Target, ferredoxin: MADKADKVPENVPGPYYVDEECIACGICIETAPENFKMNEDGSKAYVYRQPETDEEIDTCEDALAECPVDAIGNDG

Starting nanobody (VHH): QVQLQESGGGLVQAGGSLRLSCAASGTDTSTAVMGWYRQAPGKEREFVATIASNGRTKYADSVKGRFTISRDNAKNTVYLQMNSLKPEDTAVYYCAVWLPYYDLGYHVDRYWGQGTQVTVSS

This is the structural model for those sequences.
């Protein structure tokens, strides 16, 4: 389970976030490209835009479900 | 050229087991995340399991406790052990590999296999 106390600093405010467990695998970016992208040095993904539509919420939940290191939360 | 080849599919009775393999060629996958997805007739492709380069795993709720993903980095291969199979597991199973690159900034290429049919009869 992701830990909102360990959010990467680049996340915009809102329910979805990436925490420091992220290994920069890129799955969330492929799954939810409207919401996740990689930081400048390529070390962590982050949420750059919170989901606004039901479809975007579904793809963010898919990204959360697929993350093998549980670095994505929705309790931010 | 990266290629993924799945094997191990087939017809099996409900309650049975199958072990799928996916061998990668054309690159080293030891730092990649690897995974399995499936697509039943008339449905969208759905997530089954992922395994990170550090060995951590994640499963869809529908397969937890029945399926096990594993990897053998020396063989560039990911496996899916499927136990207690149900008719609703009938689908084409695809392996996936995500490979990060840093040569022109960060990006990830995702590769899919051709798929292997799993059919579970009642």

The site spans two main stretches of ferredoxin, Glu21 to Glu30 and Leu64 to Asp70, plus Met38 and Gly42. It mixes nonpolar side chains, including Ile27 and Pro68, with exposed backbone and four acids: Glu21, Glu30, Glu66 and Asp70. The nanobody meets it with all three CDRs and part of its framework.

All the structures and binding effects here are computed, and none is measured. Each candidate makes one swap in the working design, meaning the best sequence so far, and is compared with it.

The first candidate is N54W in CDR2, and predicted binding is much weaker. The binder's Asn54 only grazes target Val69, and with tryptophan there the complex cannot be modelled reliably. A large indole may not fit this edge of the site, or the loop may need asparagine to turn properly. Asn54 stays.

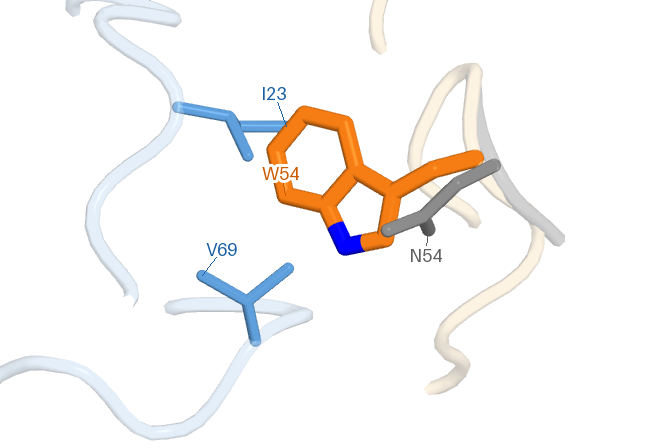
N54W overlaid on the earlier pose, with the old side chain in gray, the new one in orange, and target Ile23 and Val69 in blue. The close-ups each come from a single predicted structure, whose polar contacts are dashed; the text counts only contacts that most of the models share.

With T29I in CDR1, predicted affinity is higher. Neither threonine nor isoleucine at binder position 29 keeps a steady contact with ferredoxin, so the contacts do not explain the gain. An effect on the shape of CDR1 is one possibility. The swap joins the working design.

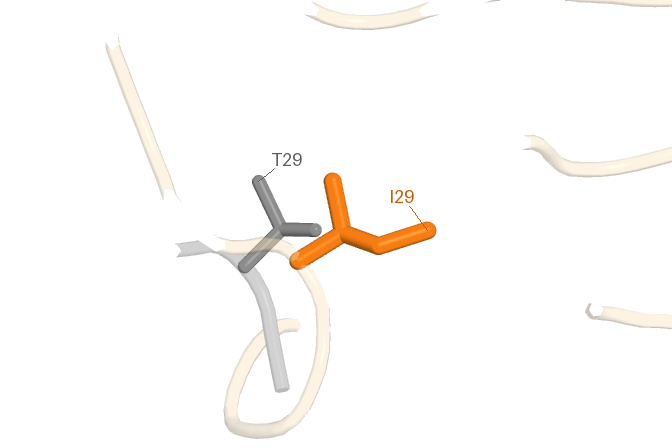
T29I, with no target residue near enough to draw.

Y106L in CDR3 makes predicted binding far weaker. The binder's Tyr106 lays its ring against target Gly26, Ile29 and Met38 and hydrogen bonds to the Gly26 backbone, while the leucine candidate finds no convincing placement. Leucine is hydrophobic too, but its shorter, branched shape probably cannot cover the surface that a flat ring does.

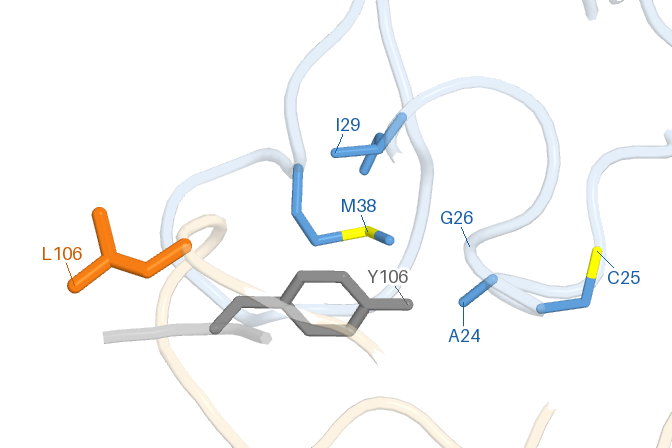
Y106L overlaid on the earlier pose, near target Gly26, Ile29 and Met38.

Next comes R110Y, also in CDR3, with much lower predicted affinity. Arg110 of the binder rests against target Glu30 and forms a salt bridge with it. Tyrosine yields no dependable model of the complex, and the likely reason is that a neutral ring leaves this acid without its positive partner.

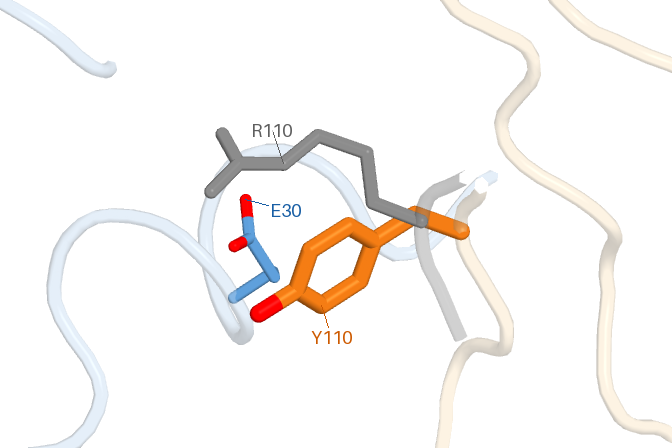
R110Y overlaid on the earlier pose, beside target Glu30.

For H107G in CDR3, predicted binding is much weaker. Neither the histidine nor the glycine touches the target consistently, so direct contacts offer no explanation. Glycine allows far more backbone motion, and it may loosen the loop between binder Tyr106 and Val108, both of which do reach ferredoxin.

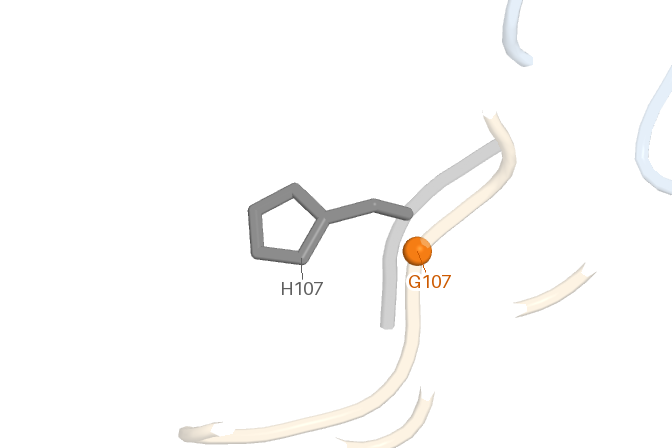
H107G, with no target residue within drawing range.

T50A in CDR2 sends predicted affinity far lower. The binder's Thr50 hydrogen bonds to the backbone of target Glu66. Alanine has no hydroxyl to offer, and the candidate's position on the target becomes uncertain. This suggests that the small polar contact helps hold the nanobody in register.

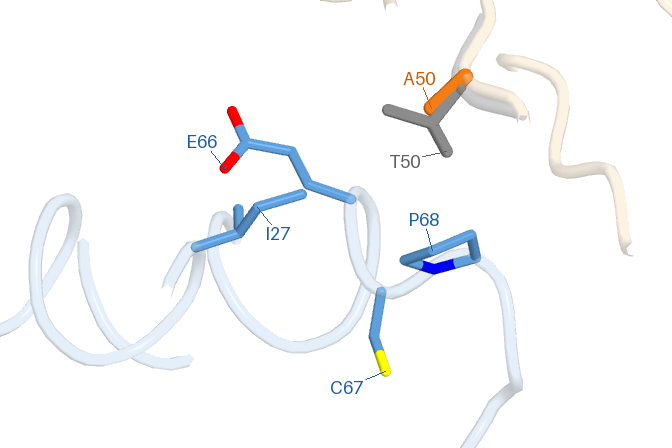
T50A overlaid on the earlier pose, with target Ile27, Glu66, Cys67 and Pro68.

The CDR3 swap Y102R gives much weaker predicted binding. In the working design, Tyr102 only brushes target Gly42, and with arginine no reliable binding mode emerges. So light a contact does not account for so large a loss, though the ring might help organize CDR3. Adding positive charge is evidently no guarantee of a gain, even against an acidic target.

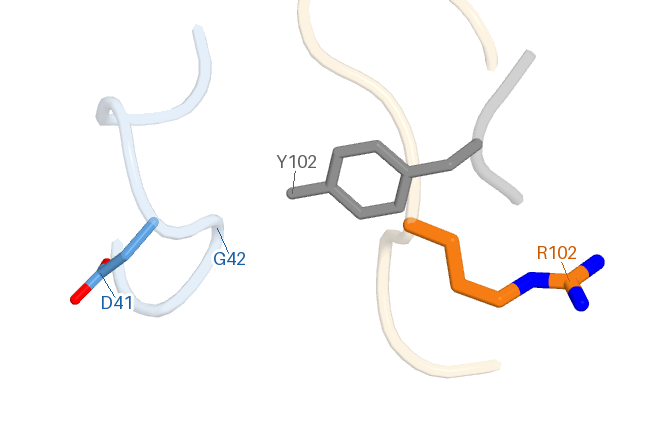
Y102R beside target Asp41 and Gly42.

With V33I in CDR1, predicted affinity is much lower. The binder's Val33 nestles against target Cys25, Ile27 and Pro68, bridging the two main stretches of the site. Isoleucine adds just one carbon, yet the complex no longer settles into a trustworthy arrangement. Valine probably fills the available space already.

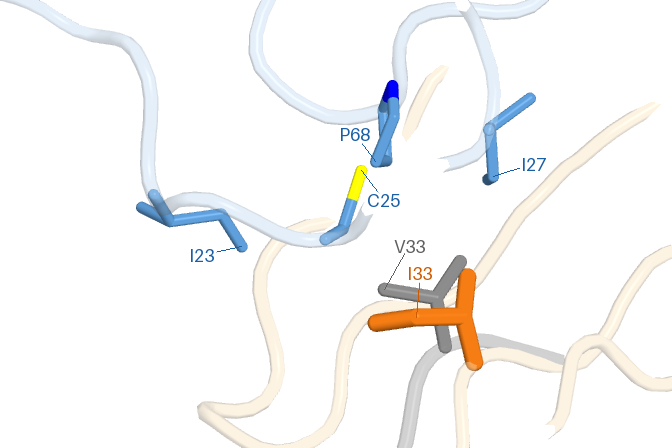
V33I among target Ile23, Cys25, Ile27 and Pro68.

R56D in CDR2 leaves predicted binding far weaker. Arg56 of the binder forms a salt bridge with target Glu21, lies against Val69 and hydrogen bonds to that residue's backbone. The aspartate candidate cannot be placed with confidence. Its side chain is presumably too short to do the same work, and it brings negative charge toward target Glu21 and Asp70.

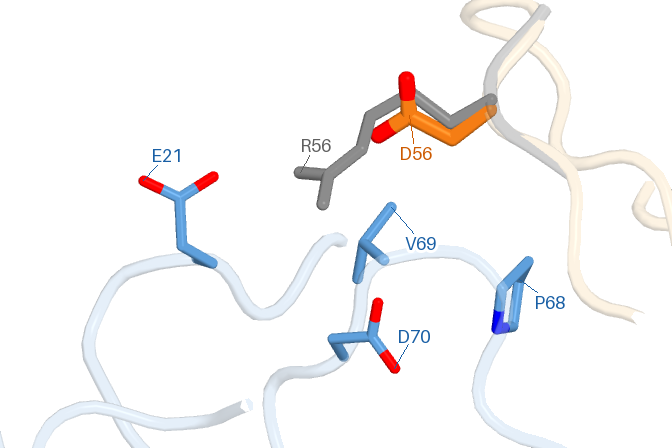
R56D overlaid on the earlier pose, with target Glu21, Pro68, Val69 and Asp70.

Back in CDR3, Y106F makes predicted binding stronger. Phenylalanine keeps the tyrosine's packing against target Gly26, Ile29 and Met38, while the hydrogen bond to the Gly26 backbone disappears. Taken with the leucine result, this points to the aromatic ring as the useful part. The hydroxyl may cost more to strip of water than its bond repays. The working design now carries T29I and Y106F.

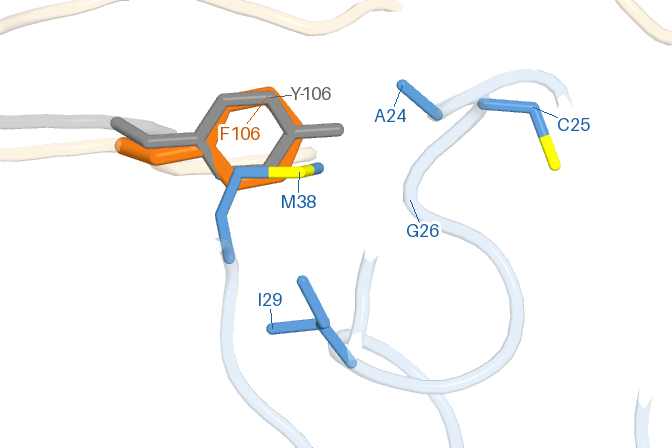
Y106F near target Gly26, Ile29 and Met38.

The candidate with W98D in CDR3 has far lower predicted affinity. The binder's Trp98 covers target Ile27 and donates a hydrogen bond to Glu30, a pairing that suits an indole with its nonpolar face and polar NH. Aspartate produces no credible complex, plausibly because it uncovers Ile27 and sets one acid beside another.

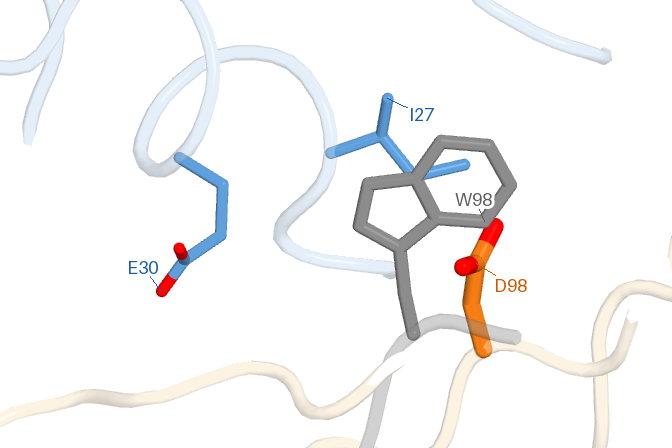
W98D with target Ile27 and Glu30.

F106N, in the same loop, makes predicted binding much weaker. Where Phe106 touches target Gly26, Ile29 and Met38, asparagine reaches only Met38. Packing is lost elsewhere too: binder Val33 with target Ile27, binder Phe47 with target Ala65, and binder Lys58 with target Cys67. A new salt bridge from binder Arg56 to target Asp70 does not compensate. The ring appears to help seat the whole interface, so Phe106 stays.

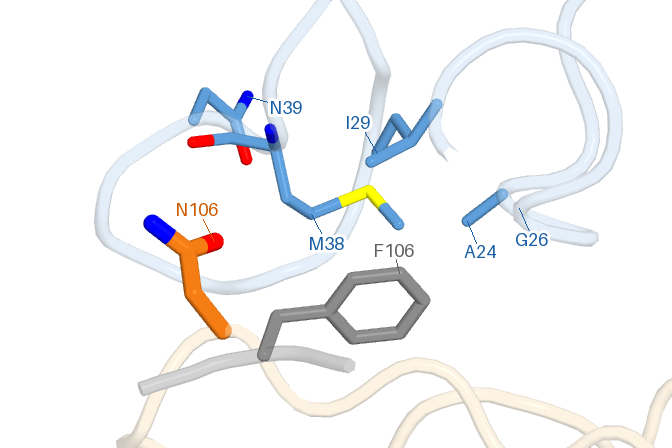
F106N near target Gly26, Ile29, Met38 and Asn39.

With R110K in CDR3, predicted affinity is higher. Lysine keeps both the packing and the salt bridge that arginine makes with target Glu30. Alongside the tyrosine result, this suggests that the position needs a positive charge, although the unchanged contacts do not say why lysine is preferred. R110K joins T29I and Y106F in the working design.

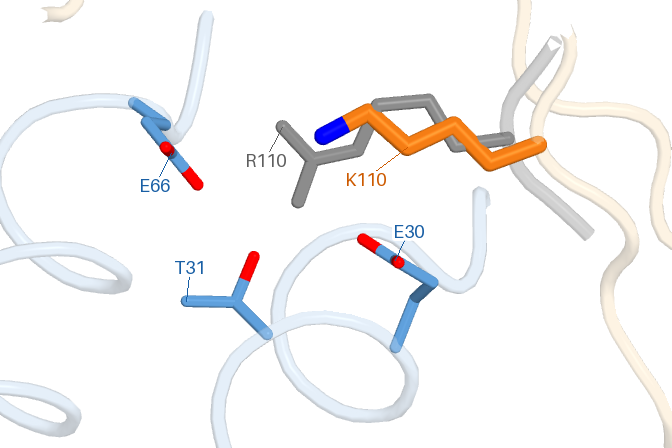
R110K with target Glu30, Thr31 and Glu66.

V108S in CDR3 results in far weaker predicted binding. The binder's Val108 sits against target Gly26 and Glu30, whereas the serine candidate has no well-defined fit. Serine is smaller and more readily hydrated, so it probably gives up the close nonpolar cover that valine's methyl groups provide.

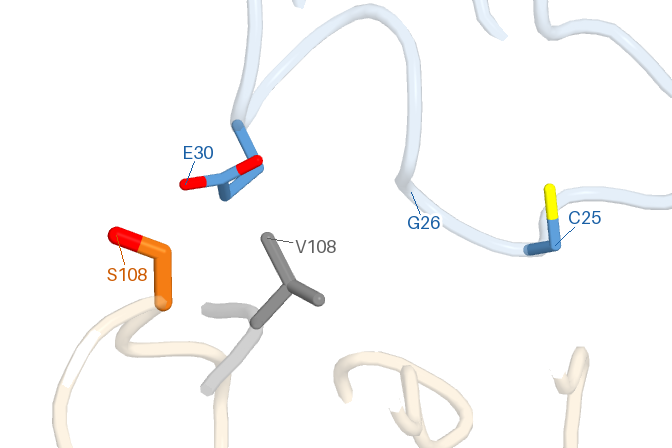
V108S overlaid on the earlier pose, with target Cys25, Gly26 and Glu30.

For V33M in CDR1, predicted affinity comes out much lower. Valine's fit against target Cys25, Ile27 and Pro68 gives way to an unreliable model. Methionine is flexible where isoleucine is branched, but both are larger than valine, which supports the idea that space is the limit here.

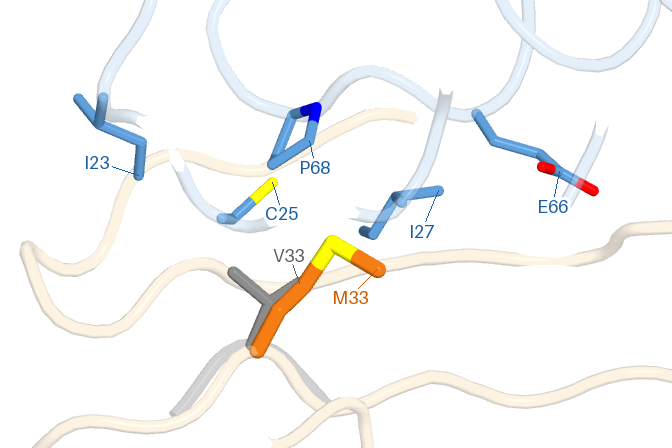
V33M overlaid on the earlier pose, near target Cys25, Ile27 and Pro68.

T50K in CDR2 makes predicted binding far weaker. Thr50 of the binder hydrogen bonds to the backbone of target Glu66, and with lysine the nanobody cannot be positioned convincingly. A nearby glutamate might seem to invite lysine, but the existing bond is to its main chain, where a long charged group probably has little room. Together with the alanine result, this argues for a compact side chain that can hydrogen bond.

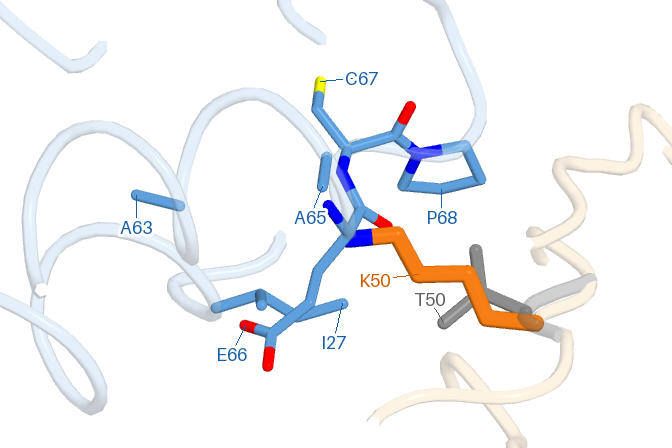
T50K overlaid on the earlier pose, near target Ile27, Ala65, Glu66, Cys67 and Pro68.

The best design overall combines T29I, Y106F and R110K. Its predicted binding is much stronger than that of the starting nanobody, and its interface is modelled with moderate confidence.

Final sequence: QVQLQESGGGLVQAGGSLRLSCAASGTDISTAVMGWYRQAPGKEREFVATIASNGRTKYADSVKGRFTISRDNAKNTVYLQMNSLKPEDTAVYYCAVWLPYYDLGFHVDKYWGQGTQVTVSS

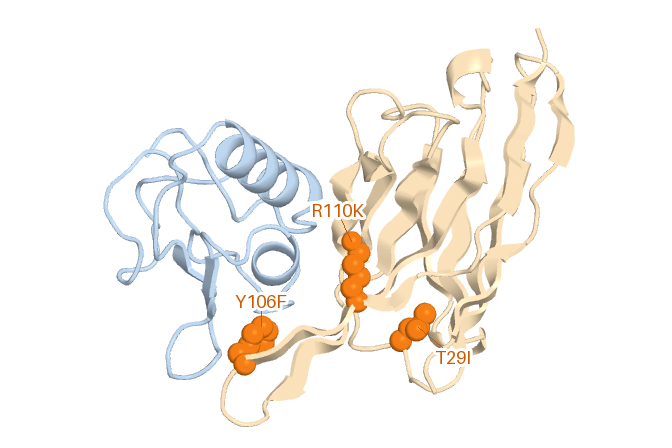
The whole final complex, with ferredoxin in pale blue, the nanobody in pale orange, and the T29I, Y106F and R110K side chains as orange spheres.

Against this face of ferredoxin, the predictions favor closely fitted nonpolar contacts, supported by positive charges that meet particular acids. Binder position 106 does best with an aromatic ring over target Gly26, Ile29 and Met38, with phenylalanine ahead of tyrosine. Valine suits binder positions 33 and 108, and tryptophan at 98 serves both target Ile27 and Glu30.

For the polar contacts, the predictions favor binder Thr50 at the target Glu66 backbone, binder Arg56 facing target Glu21, and a positive residue at binder position 110, preferably lysine, facing target Glu30. The binder's Tyr37, Phe47, Ala52 and Lys58 also engage the target's Leu64 to Asp70 stretch, but no swap tests them. Among binder positions with little or no contact, the favored choices are Ile29, Asn54, Tyr102 and His107, for reasons that remain uncertain.

In the binder, the predictions argue against extra bulk at 33 or 54, acids at 56 or 98, small polar groups at 106 or 108, and glycine at 107. They also disfavor losing the ring at 106, the hydroxyl at 50 or the charge at 110, and adding a long positive side chain at 50 or 102.